Target, the large ribosomal subunit protein uL23 of Leuconostoc mesenteroides subsp. mesenteroides: MDARDIIRRPIITEASMAQTERKRYVFEVDTRATKPEIKKAIEEIFEVKVSGLNTANVRGKKKRQGRYVGYTRKLKKATVTLSKDSKDIQIFNEG

Starting binder, a 121-residue nanobody: QVQLQESGGGLVQAGGSLRLSCAASGRIISIAIWGWYRQAPGKERELVATIILDDYIEYADSVRGRFTIARDNAKNTVYLQMNSLNPEDTAVYYCNARAKAYGATRYSNYWGQGTQVTVSS

Predicted starting complex, target first:
Amino acid sequence: MDARDIIRRPIITEASMAQTERKRYVFEVDTRATKPEIKKAIEEIFEVKVSGLNTANVRGKKKRQGRYVGYTRKLKKATVTLSKDSKDIQIFNEG
Amino acid sequence: QVQLQESGGGLVQAGGSLRLSCAASGRIISIAIWGWYRQAPGKERELVATIILDDYIEYADSVRGRFTIARDNAKNTVYLQMNSLNPEDTAVYYCNARAKAYGATRYSNYWGQGTQVTVSS
């Protein structure tokens, strides 16, 4: 599985942006991806060194629009911690 | 082999607009990051705008609200719409892509040769 197929998109929230000061970054990843695959993919795409990795599966949320009920899609979150010696991922930095 | 070619630069009066284009040629498996950078004389190259994973877009503070980055994946092309230009925007603008070429085992950084943008007062 190619690195770009594993790392889907960055997850940008107030909480995730606050974590970047501690070299932590949150991504949506392929639900089938393993921690070693995610680590390798992040290091390859962003040219960084990963020291820690946590994943969580996120259940789809119930949504209501009028009398219609649906669910948001299920996703897998990866919280990536970069080593002290690594450069930052510039996703969340001011230019 | 991947090659990037910028176009659309030129001379424009302050307050004017330009649209830069950058086309990636060659056999490309995927592009993870698009970037526009600029370098004014005597200054270091700086990031202007980027698209990360076809989803997240970020701008330098000096151009936010005036510049818009966009991509066309079918053409392997990235654009920079530059509005409300001022003389401080004068620079050579470079396209960058973090991409994986066909036959390659890993992603590499590719750079264009640059296109001059000159903003007169």

The site on uL23 combined charged residues (Asp2, Arg4, Arg9, Glu44, Glu47) with nonpolar ones (Pro10, Ile12, Ile45, Phe46, Ile91). The binder's CDR1 lay against the target's helical residues Arg4, Ile45 and Phe46. CDR2 reached across the target from Arg4 and the strand carrying Arg9 to Ile91, while CDR3 faced its Asp2, Glu44 and Glu47.

Numbering is sequential along each chain and follows no antibody scheme. Each mutant was made from and compared with the best design at that point, called the parent. All structures and binding effects here are computed estimates that experiments would have to confirm.

## Mutant 1: Y56F+I57P

By the model's reckoning, the Y56F+I57P mutant was a stronger binder than the starting design. In CDR2, Tyr56 had rested on the target's Pro10, Ile12 and Ile91 and hydrogen-bonded to the Ile91 backbone. Phe56, lacking the hydroxyl, left Ile91 and lay against Arg9, Pro10 and Ile12. Neither isoleucine nor proline at binder position 57 made a lasting contact. Elsewhere, the binder's Ile33 and Tyr107 gained packing against target Ile45 and Asp2 respectively, and its Arg98 lost a hydrogen bond to the Ile45 backbone.

Proline may have stiffened the loop, and phenylalanine may have suited the largely nonpolar surface, but neither edit was tried alone. Both were carried forward.

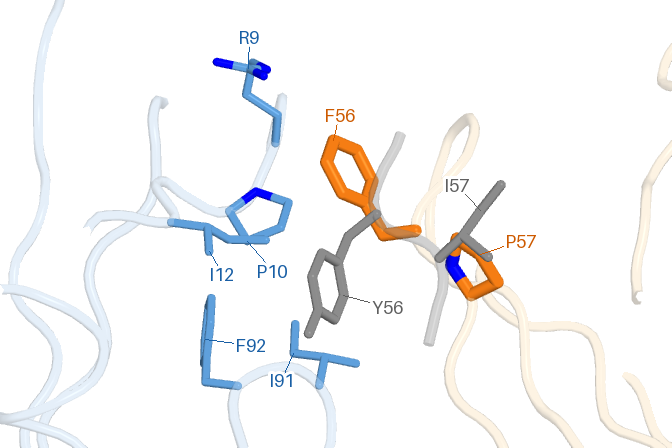
Y56F+I57P near target Arg9, Pro10, Ile12, Ile91 and Phe92, with old side chains in gray, new ones in orange and target residues in blue. Dashes in these pictures mark polar contacts in a single prediction; the text follows the consensus of the predictions, so the two can differ.

## Mutant 2: L53Y

For this binder, L53Y was predicted to hinder binding severely. Leu53 in CDR2 had nestled against the target's Arg4 and Arg9. Tyrosine kept both, added target Ile7 and Arg8, and hydrogen-bonded to the Ile7 backbone. However, binder Ser30 came away from target Arg4, and binder Tyr107 lost its packing against Asp2. The larger ring may have won its contacts by displacing the neighboring loops.

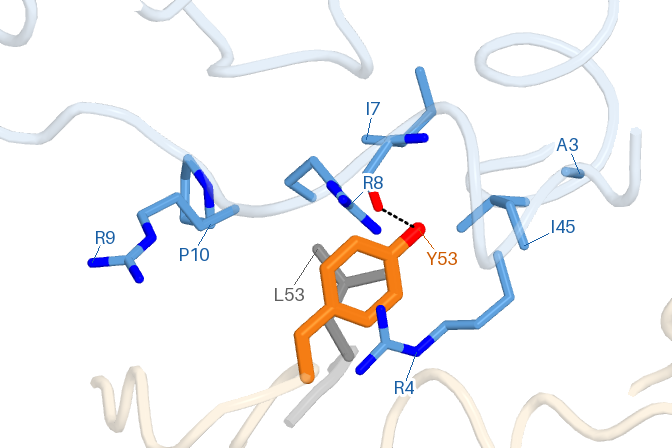
L53Y among target Ala3, Arg4, Ile7, Arg8, Arg9, Pro10 and Ile45.

## Mutant 3: R98V

With R98V, predicted affinity for the target worsened sharply. Arg98 in CDR3 had formed a salt bridge with target Glu47 and a hydrogen bond to the backbone of target Glu44. The mutant could not be placed reliably, so its contacts are unknown, but a short, uncharged valine could supply neither interaction.

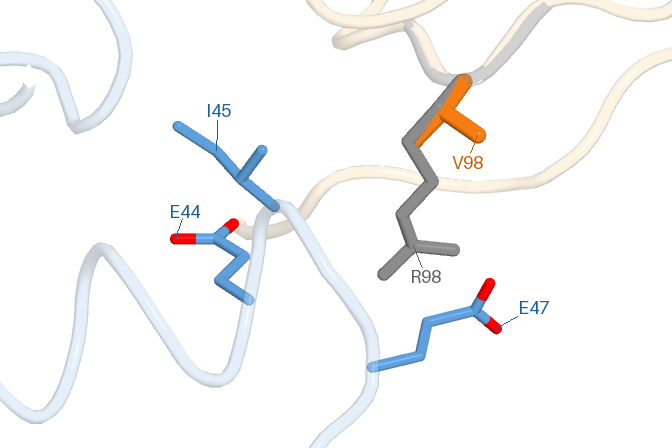
R98V laid onto the parent's pose, beside target Glu44, Ile45 and Glu47.

## Mutant 4: Y107D

Modelled binding after Y107D was far weaker. Tyr107 in CDR3 had lain against the target's Asp2 and Glu44, hydrogen-bonding to Asp2 through its side chain and to Glu44 through its backbone. No dependable structure emerged for the mutant complex. Aspartate removed the ring and probably put a negative charge too close to those acids.

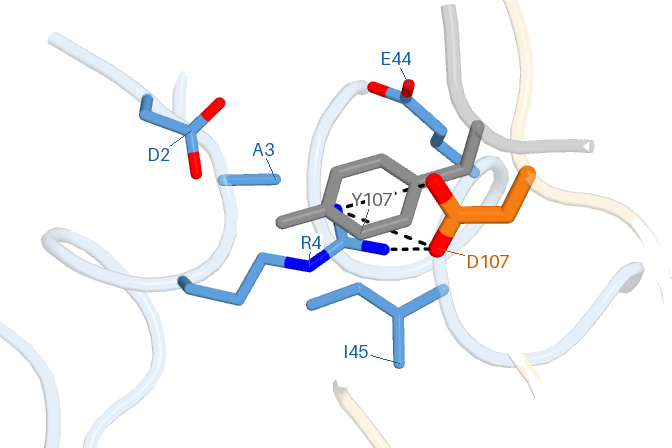
Y107D with target Asp2, Ala3, Arg4, Glu44 and Ile45.

## Mutant 5: I52L+L53R

The binder was changed by I52L+L53R, and a large impairment of computed binding followed. In the parent's CDR2, Ile52 had touched target Phe46, and Leu53 target Arg4 and Arg9. The mutant's placement was uncertain. Repulsion between the new arginine and those of the target is plausible, though the altered branching at position 52 could also have contributed.

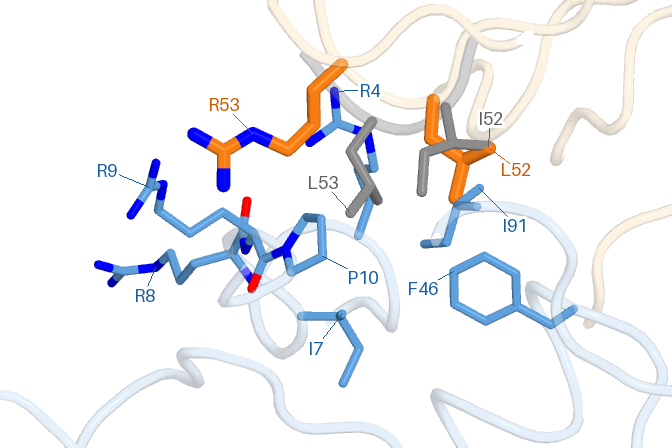
I52L+L53R overlaid on the parent's pose, with target Arg4, Ile7, Arg8, Arg9, Pro10, Phe46 and Ile91.

## Mutant 6: T105M+Y107F

The computed verdict on T105M+Y107F was greatly reduced binding. CDR3 position 105 only grazed target Glu44, as threonine or methionine. Phe107 settled against the target's Ala3, Glu44 and Ile45 without either of the tyrosine's hydrogen bonds. The binder also lost the contact of Ile33 with target Ile45 and the bond from Asn109 to target Glu47. New bonds from its Ser30 and Glu58, to target Asp2 and Asn93 respectively, did not compensate. The missing hydroxyl is a likely cause, although it was not isolated.

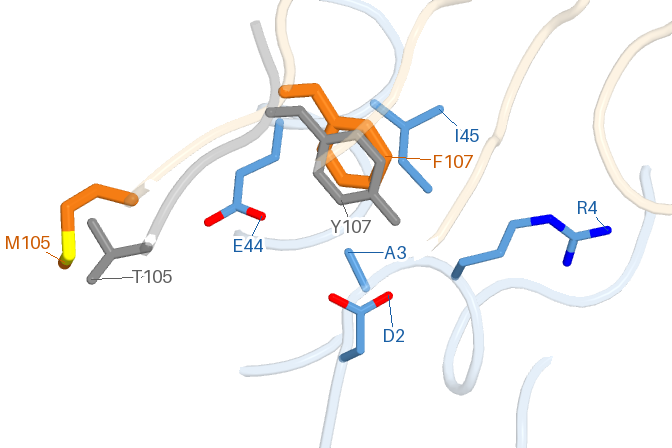
T105M+Y107F beside target Asp2, Ala3, Arg4, Glu44 and Ile45.

## Mutant 7: Y107T

The model reckoned the Y107T mutant a far weaker binder than the parent and found no convincing position for it. Threonine retains a hydroxyl but holds it near the backbone. It probably could neither reach target Asp2 nor cover target Glu44 as the tyrosine had.

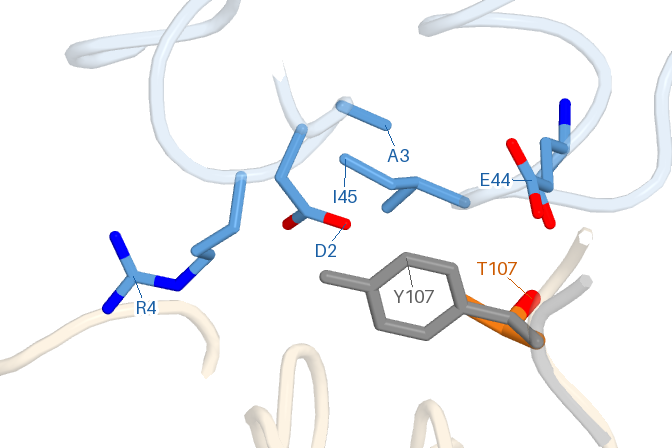
Y107T superimposed on the parent's pose, near target Asp2, Ala3, Arg4, Glu44 and Ile45.

## Mutant 8: E58D+Y107W

For this binder, E58D+Y107W was expected to hinder binding, though less severely than the preceding edits. In CDR2, Glu58 had touched target Ile91; Asp58 added Phe92 and Asn93, with a hydrogen bond to the Asn93 backbone. In CDR3, Trp107 spread over the target's Ala3, Arg4, Glu44 and Ile45 but gave up the bonds to Asp2 and Glu44. Either set of new contacts might have softened that loss.

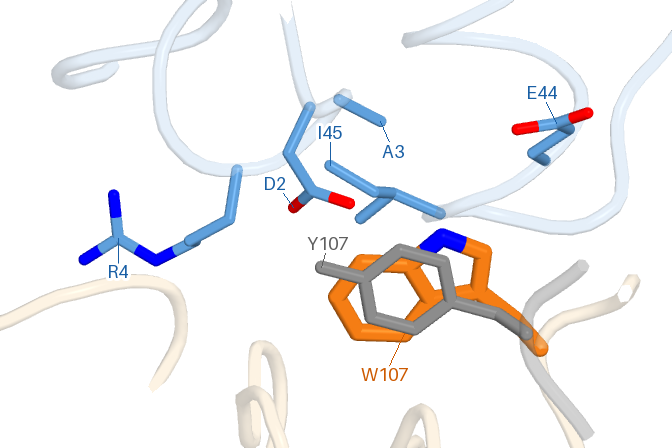
Y107W against target Asp2, Ala3, Arg4, Glu44 and Ile45.

## Mutant 9: D54F+N109Y

Next came D54F+N109Y, and modelled affinity worsened greatly. Asp54 in CDR2 had made a salt bridge with target Arg4, whereas Phe54 found no stable partner. Asn109 in CDR3 had hydrogen-bonded to target Glu47, whereas Tyr109 merely brushed the target's Glu47 and Lys87. Binder Tyr107 also lost its packing against target Asp2. Each edit traded a polar interaction for a largely idle ring, so either could explain the decline.

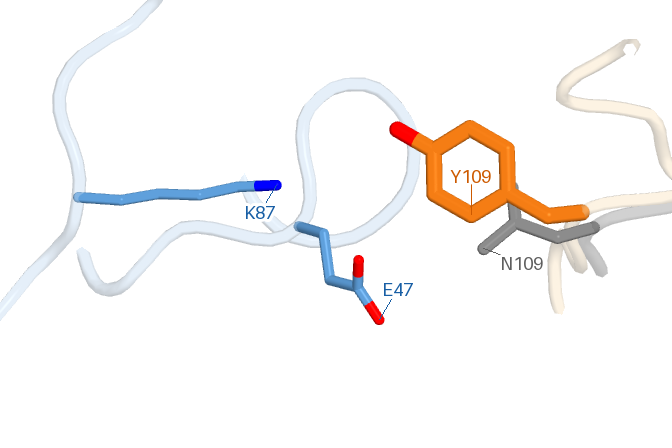
N109Y with target Glu47 and Lys87.

## Mutant 10: D54G+R98Q

Binding after D54G+R98Q was predicted to be much weaker, and the complex could not be modelled with confidence. The edits removed the binder's charged partners for target Arg4 and Glu47. Glycine has no side chain to offer, and glutamine can hydrogen-bond but cannot form a salt bridge. Their separate costs were not resolved.

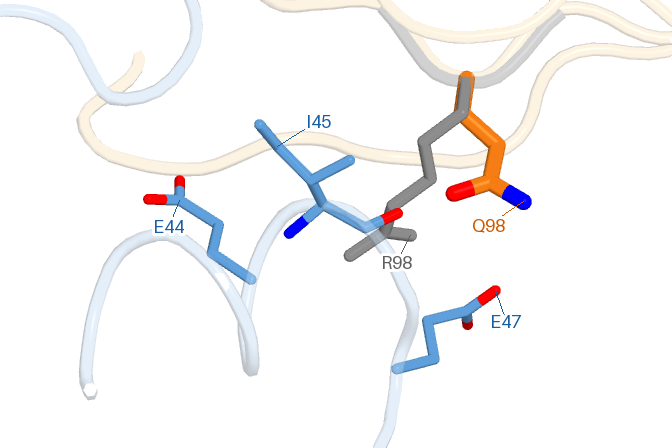
R98Q laid onto the parent's pose, facing target Glu44, Ile45 and Glu47.

## Mutant 11: I33M+R98F

Changing the binder by I33M+R98F heavily impaired predicted binding and left its orientation unclear. Ile33 in CDR1 had sat on the target's nonpolar Ile45 and Phe46, a role that methionine might fill, if more flexibly. Phenylalanine could not replace the arginine's pairing with target Glu47. Given the R98V result, that loss seems the likelier cause, but I33M was never tested alone.

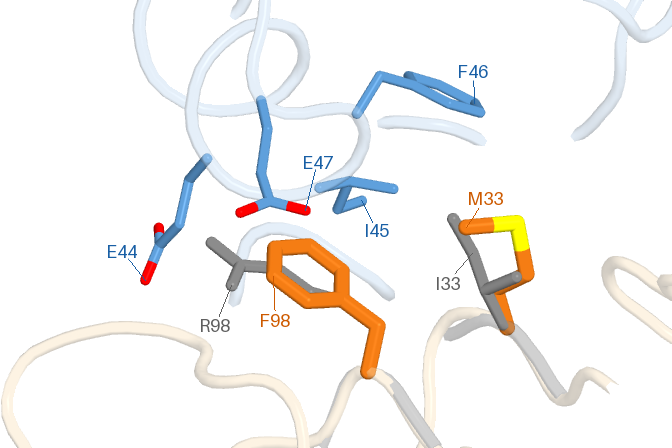
I33M+R98F overlaid on the parent's pose, with target Glu44, Ile45, Phe46 and Glu47.

## Mutant 12: D54F

The model's verdict on D54F alone was sharply reduced binding. The CDR2 salt bridge to target Arg4 gave way to a glancing touch from the ring, with no other contact changes. This edit was thus enough for a large loss without N109Y, suggesting that Arg4 was better served by an opposite charge than by an aromatic face.

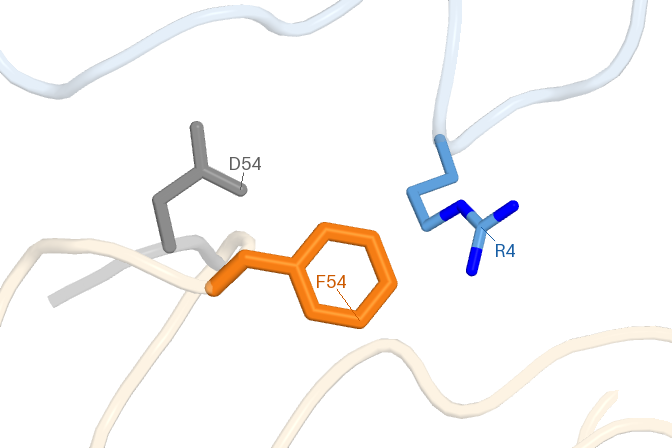
D54F next to target Arg4.

## Mutant 13: Y107N

By the model's estimate, the Y107N mutant bound far more weakly than the parent, and its geometry was unresolved. Asparagine is neutral and can donate hydrogen bonds, so charge repulsion could not be the whole story at this CDR3 position. Like aspartate and threonine, it probably lacked the length and flat surface to span target Asp2 and Glu44.

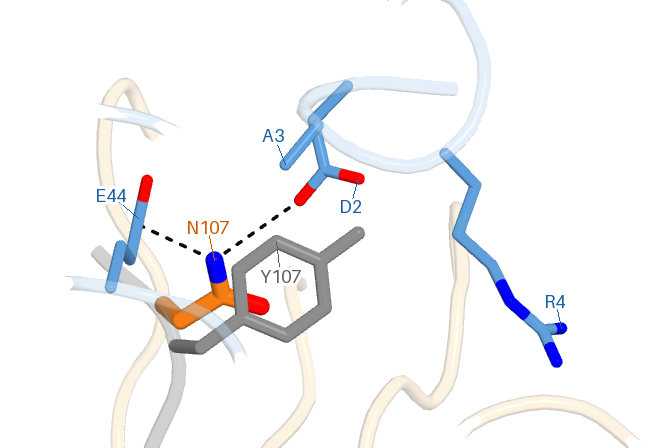
Y107N near target Asp2, Ala3, Arg4 and Glu44.

## Mutant 14: K100R

For this binder, K100R was predicted to help binding. Lys100 in CDR3 had formed a salt bridge with target Asp2, and arginine preserved it. Nearby, the binder's Arg106 gained a salt bridge to target Glu44, while its Tyr107 stopped packing against that residue. Arginine's broader charged group may have held Asp2 in a geometry that let the loop engage the acidic surface more fully. K100R joined Y56F+I57P in the new parent.

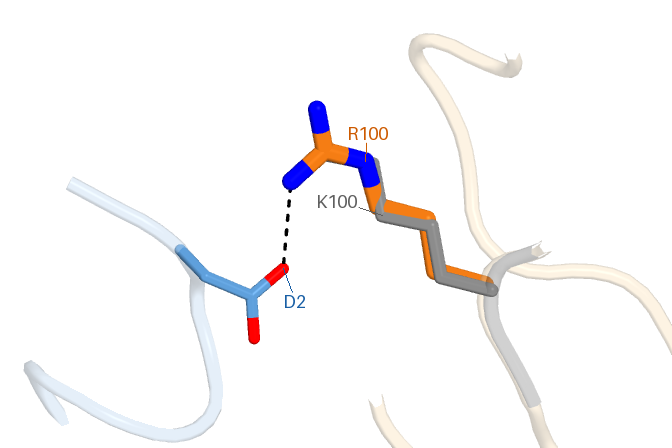
K100R beside target Asp2.

## Mutant 15: R98L

With R98L, computed affinity fell steeply, and no trustworthy arrangement was found. In the new parent, Arg98 still held the target's Glu47 and the Glu44 backbone. Leucine reaches further than valine but is likewise unable to make those polar interactions, and the added CDR3 salt bridge apparently could not stand in for them.

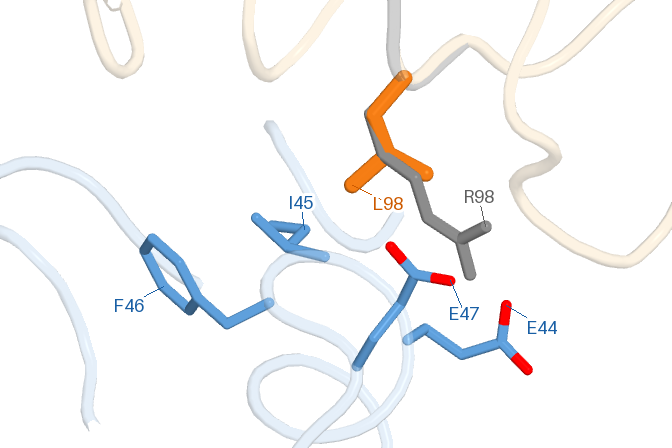
R98L superimposed on the parent's pose, with target Glu44, Ile45, Phe46 and Glu47.

## Mutant 16: D54Y+Y107F

Expected binding after D54Y+Y107F was far weaker, with the mutant's contacts too uncertain to read. The binder lost both the CDR2 carboxylate that paired with target Arg4 and the CDR3 hydroxyl that bonded to target Asp2. This agreed with earlier results at both positions without showing which mattered more.

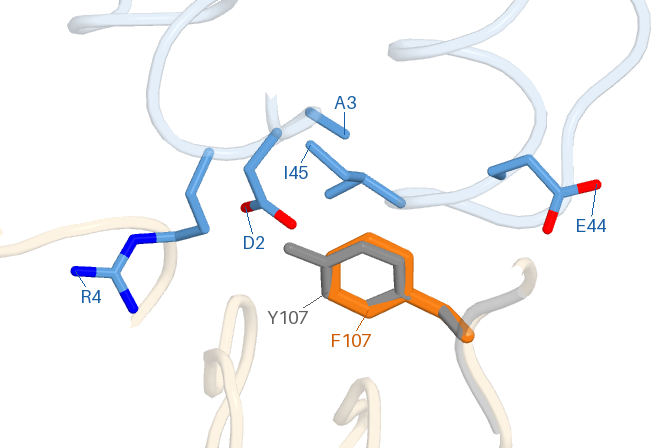
Y107F among target Asp2, Ala3, Arg4, Glu44 and Ile45.

## Mutant 17: S30E

The binder was changed by S30E, and what followed in the model was a severe impairment of binding. Like the serine, Glu30 in CDR1 leaned on target Arg4, but it formed no salt bridge. Binder Tyr107 lost its hydrogen bond and packing with target Asp2 and moved against Glu44 and Ile45. A larger, acidic side chain near Asp2 may have disturbed that corner of the site.

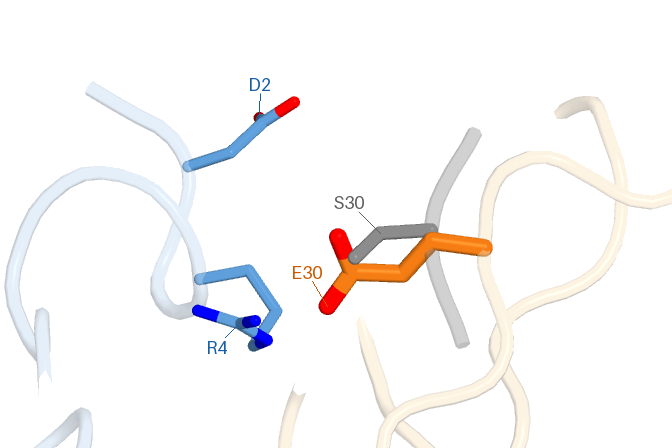
S30E with target Asp2 and Arg4.

## Mutant 18: E58H

The predicted verdict on E58H was improved binding. In this parent, Glu58 of CDR2 lay along the target's Gln90 to Asn93 and bonded to the Asn93 backbone. Histidine let go of Ile91, kept the other packing, and hydrogen-bonded to Gln90 and Asn93. Binder Pro57 gained contact with target Phe92 and a backbone-to-backbone bond with Asn93, and binder Tyr59 met target Gly95, while Tyr107 in CDR3 left target Ala3. Histidine can both donate and accept hydrogen bonds, which may have helped draw the target's C-terminal tail along CDR2. The edit was kept.

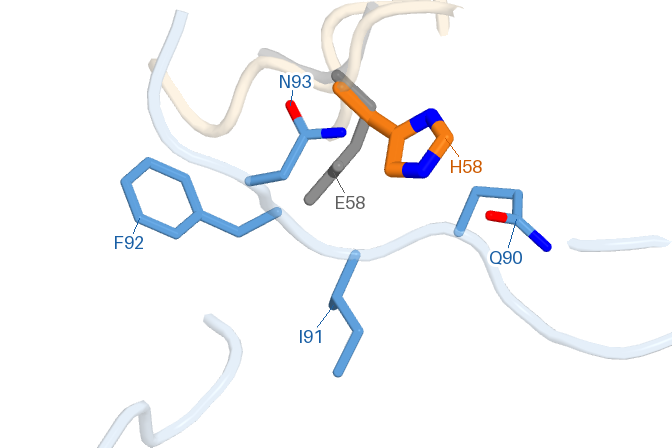
E58H alongside target Gln90, Ile91, Phe92 and Asn93.

## The resulting design and what uL23 favored

The best design carried Y56F+I57P+E58H+K100R. It was predicted to bind far better than the starting nanobody, with a confidently modelled interface.

Its sequence: QVQLQESGGGLVQAGGSLRLSCAASGRIISIAIWGWYRQAPGKERELVATIILDDFPHYADSVRGRFTIARDNAKNTVYLQMNSLNPEDTAVYYCNARARAYGATRYSNYWGQGTQVTVSS

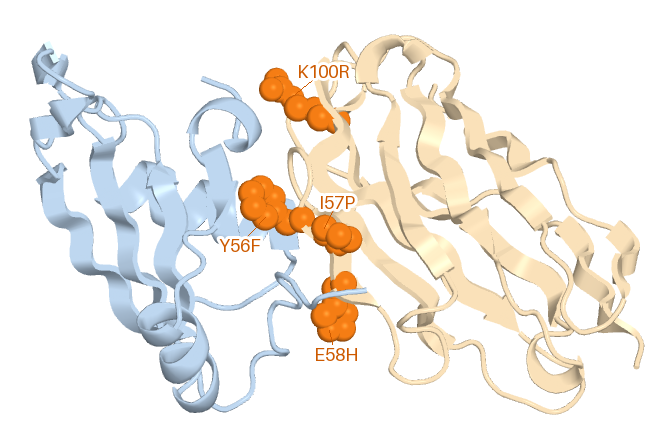
The whole final complex, with the target in pale blue, the binder in pale orange and the side chains changed by Y56F+I57P+E58H+K100R as orange spheres.

The predictions favored a binder that answered the target's charges. In CDR3, that meant Arg98 for target Glu47 and the Glu44 backbone, arginine over lysine at 100 for target Asp2, and Tyr107, whose hydroxyl-bearing ring also reached Asp2. In CDR2, it meant Asp54 opposite target Arg4. Binder Asn109 also bonded to Glu47, though its own worth was not isolated.

Around these, the favored design kept Ile33 and Ile52 on the target's nonpolar patch at Phe46, Leu53 against target Arg4 and Arg9, and a small, neutral Ser30. It engaged the target's Arg9 to Ile12 stretch and its tail through Phe56 and Pro57, supported only as a pair, and through His58.

The predictions argued against uncharged residues at binder position 98, aromatics at 54, tyrosine at 53, glutamate at 30 and every tested replacement of Tyr107. Extra contacts were no guarantee of better modelled binding: the mutants that advanced all preserved the existing salt bridges and the tyrosine's hydrogen bond to target Asp2.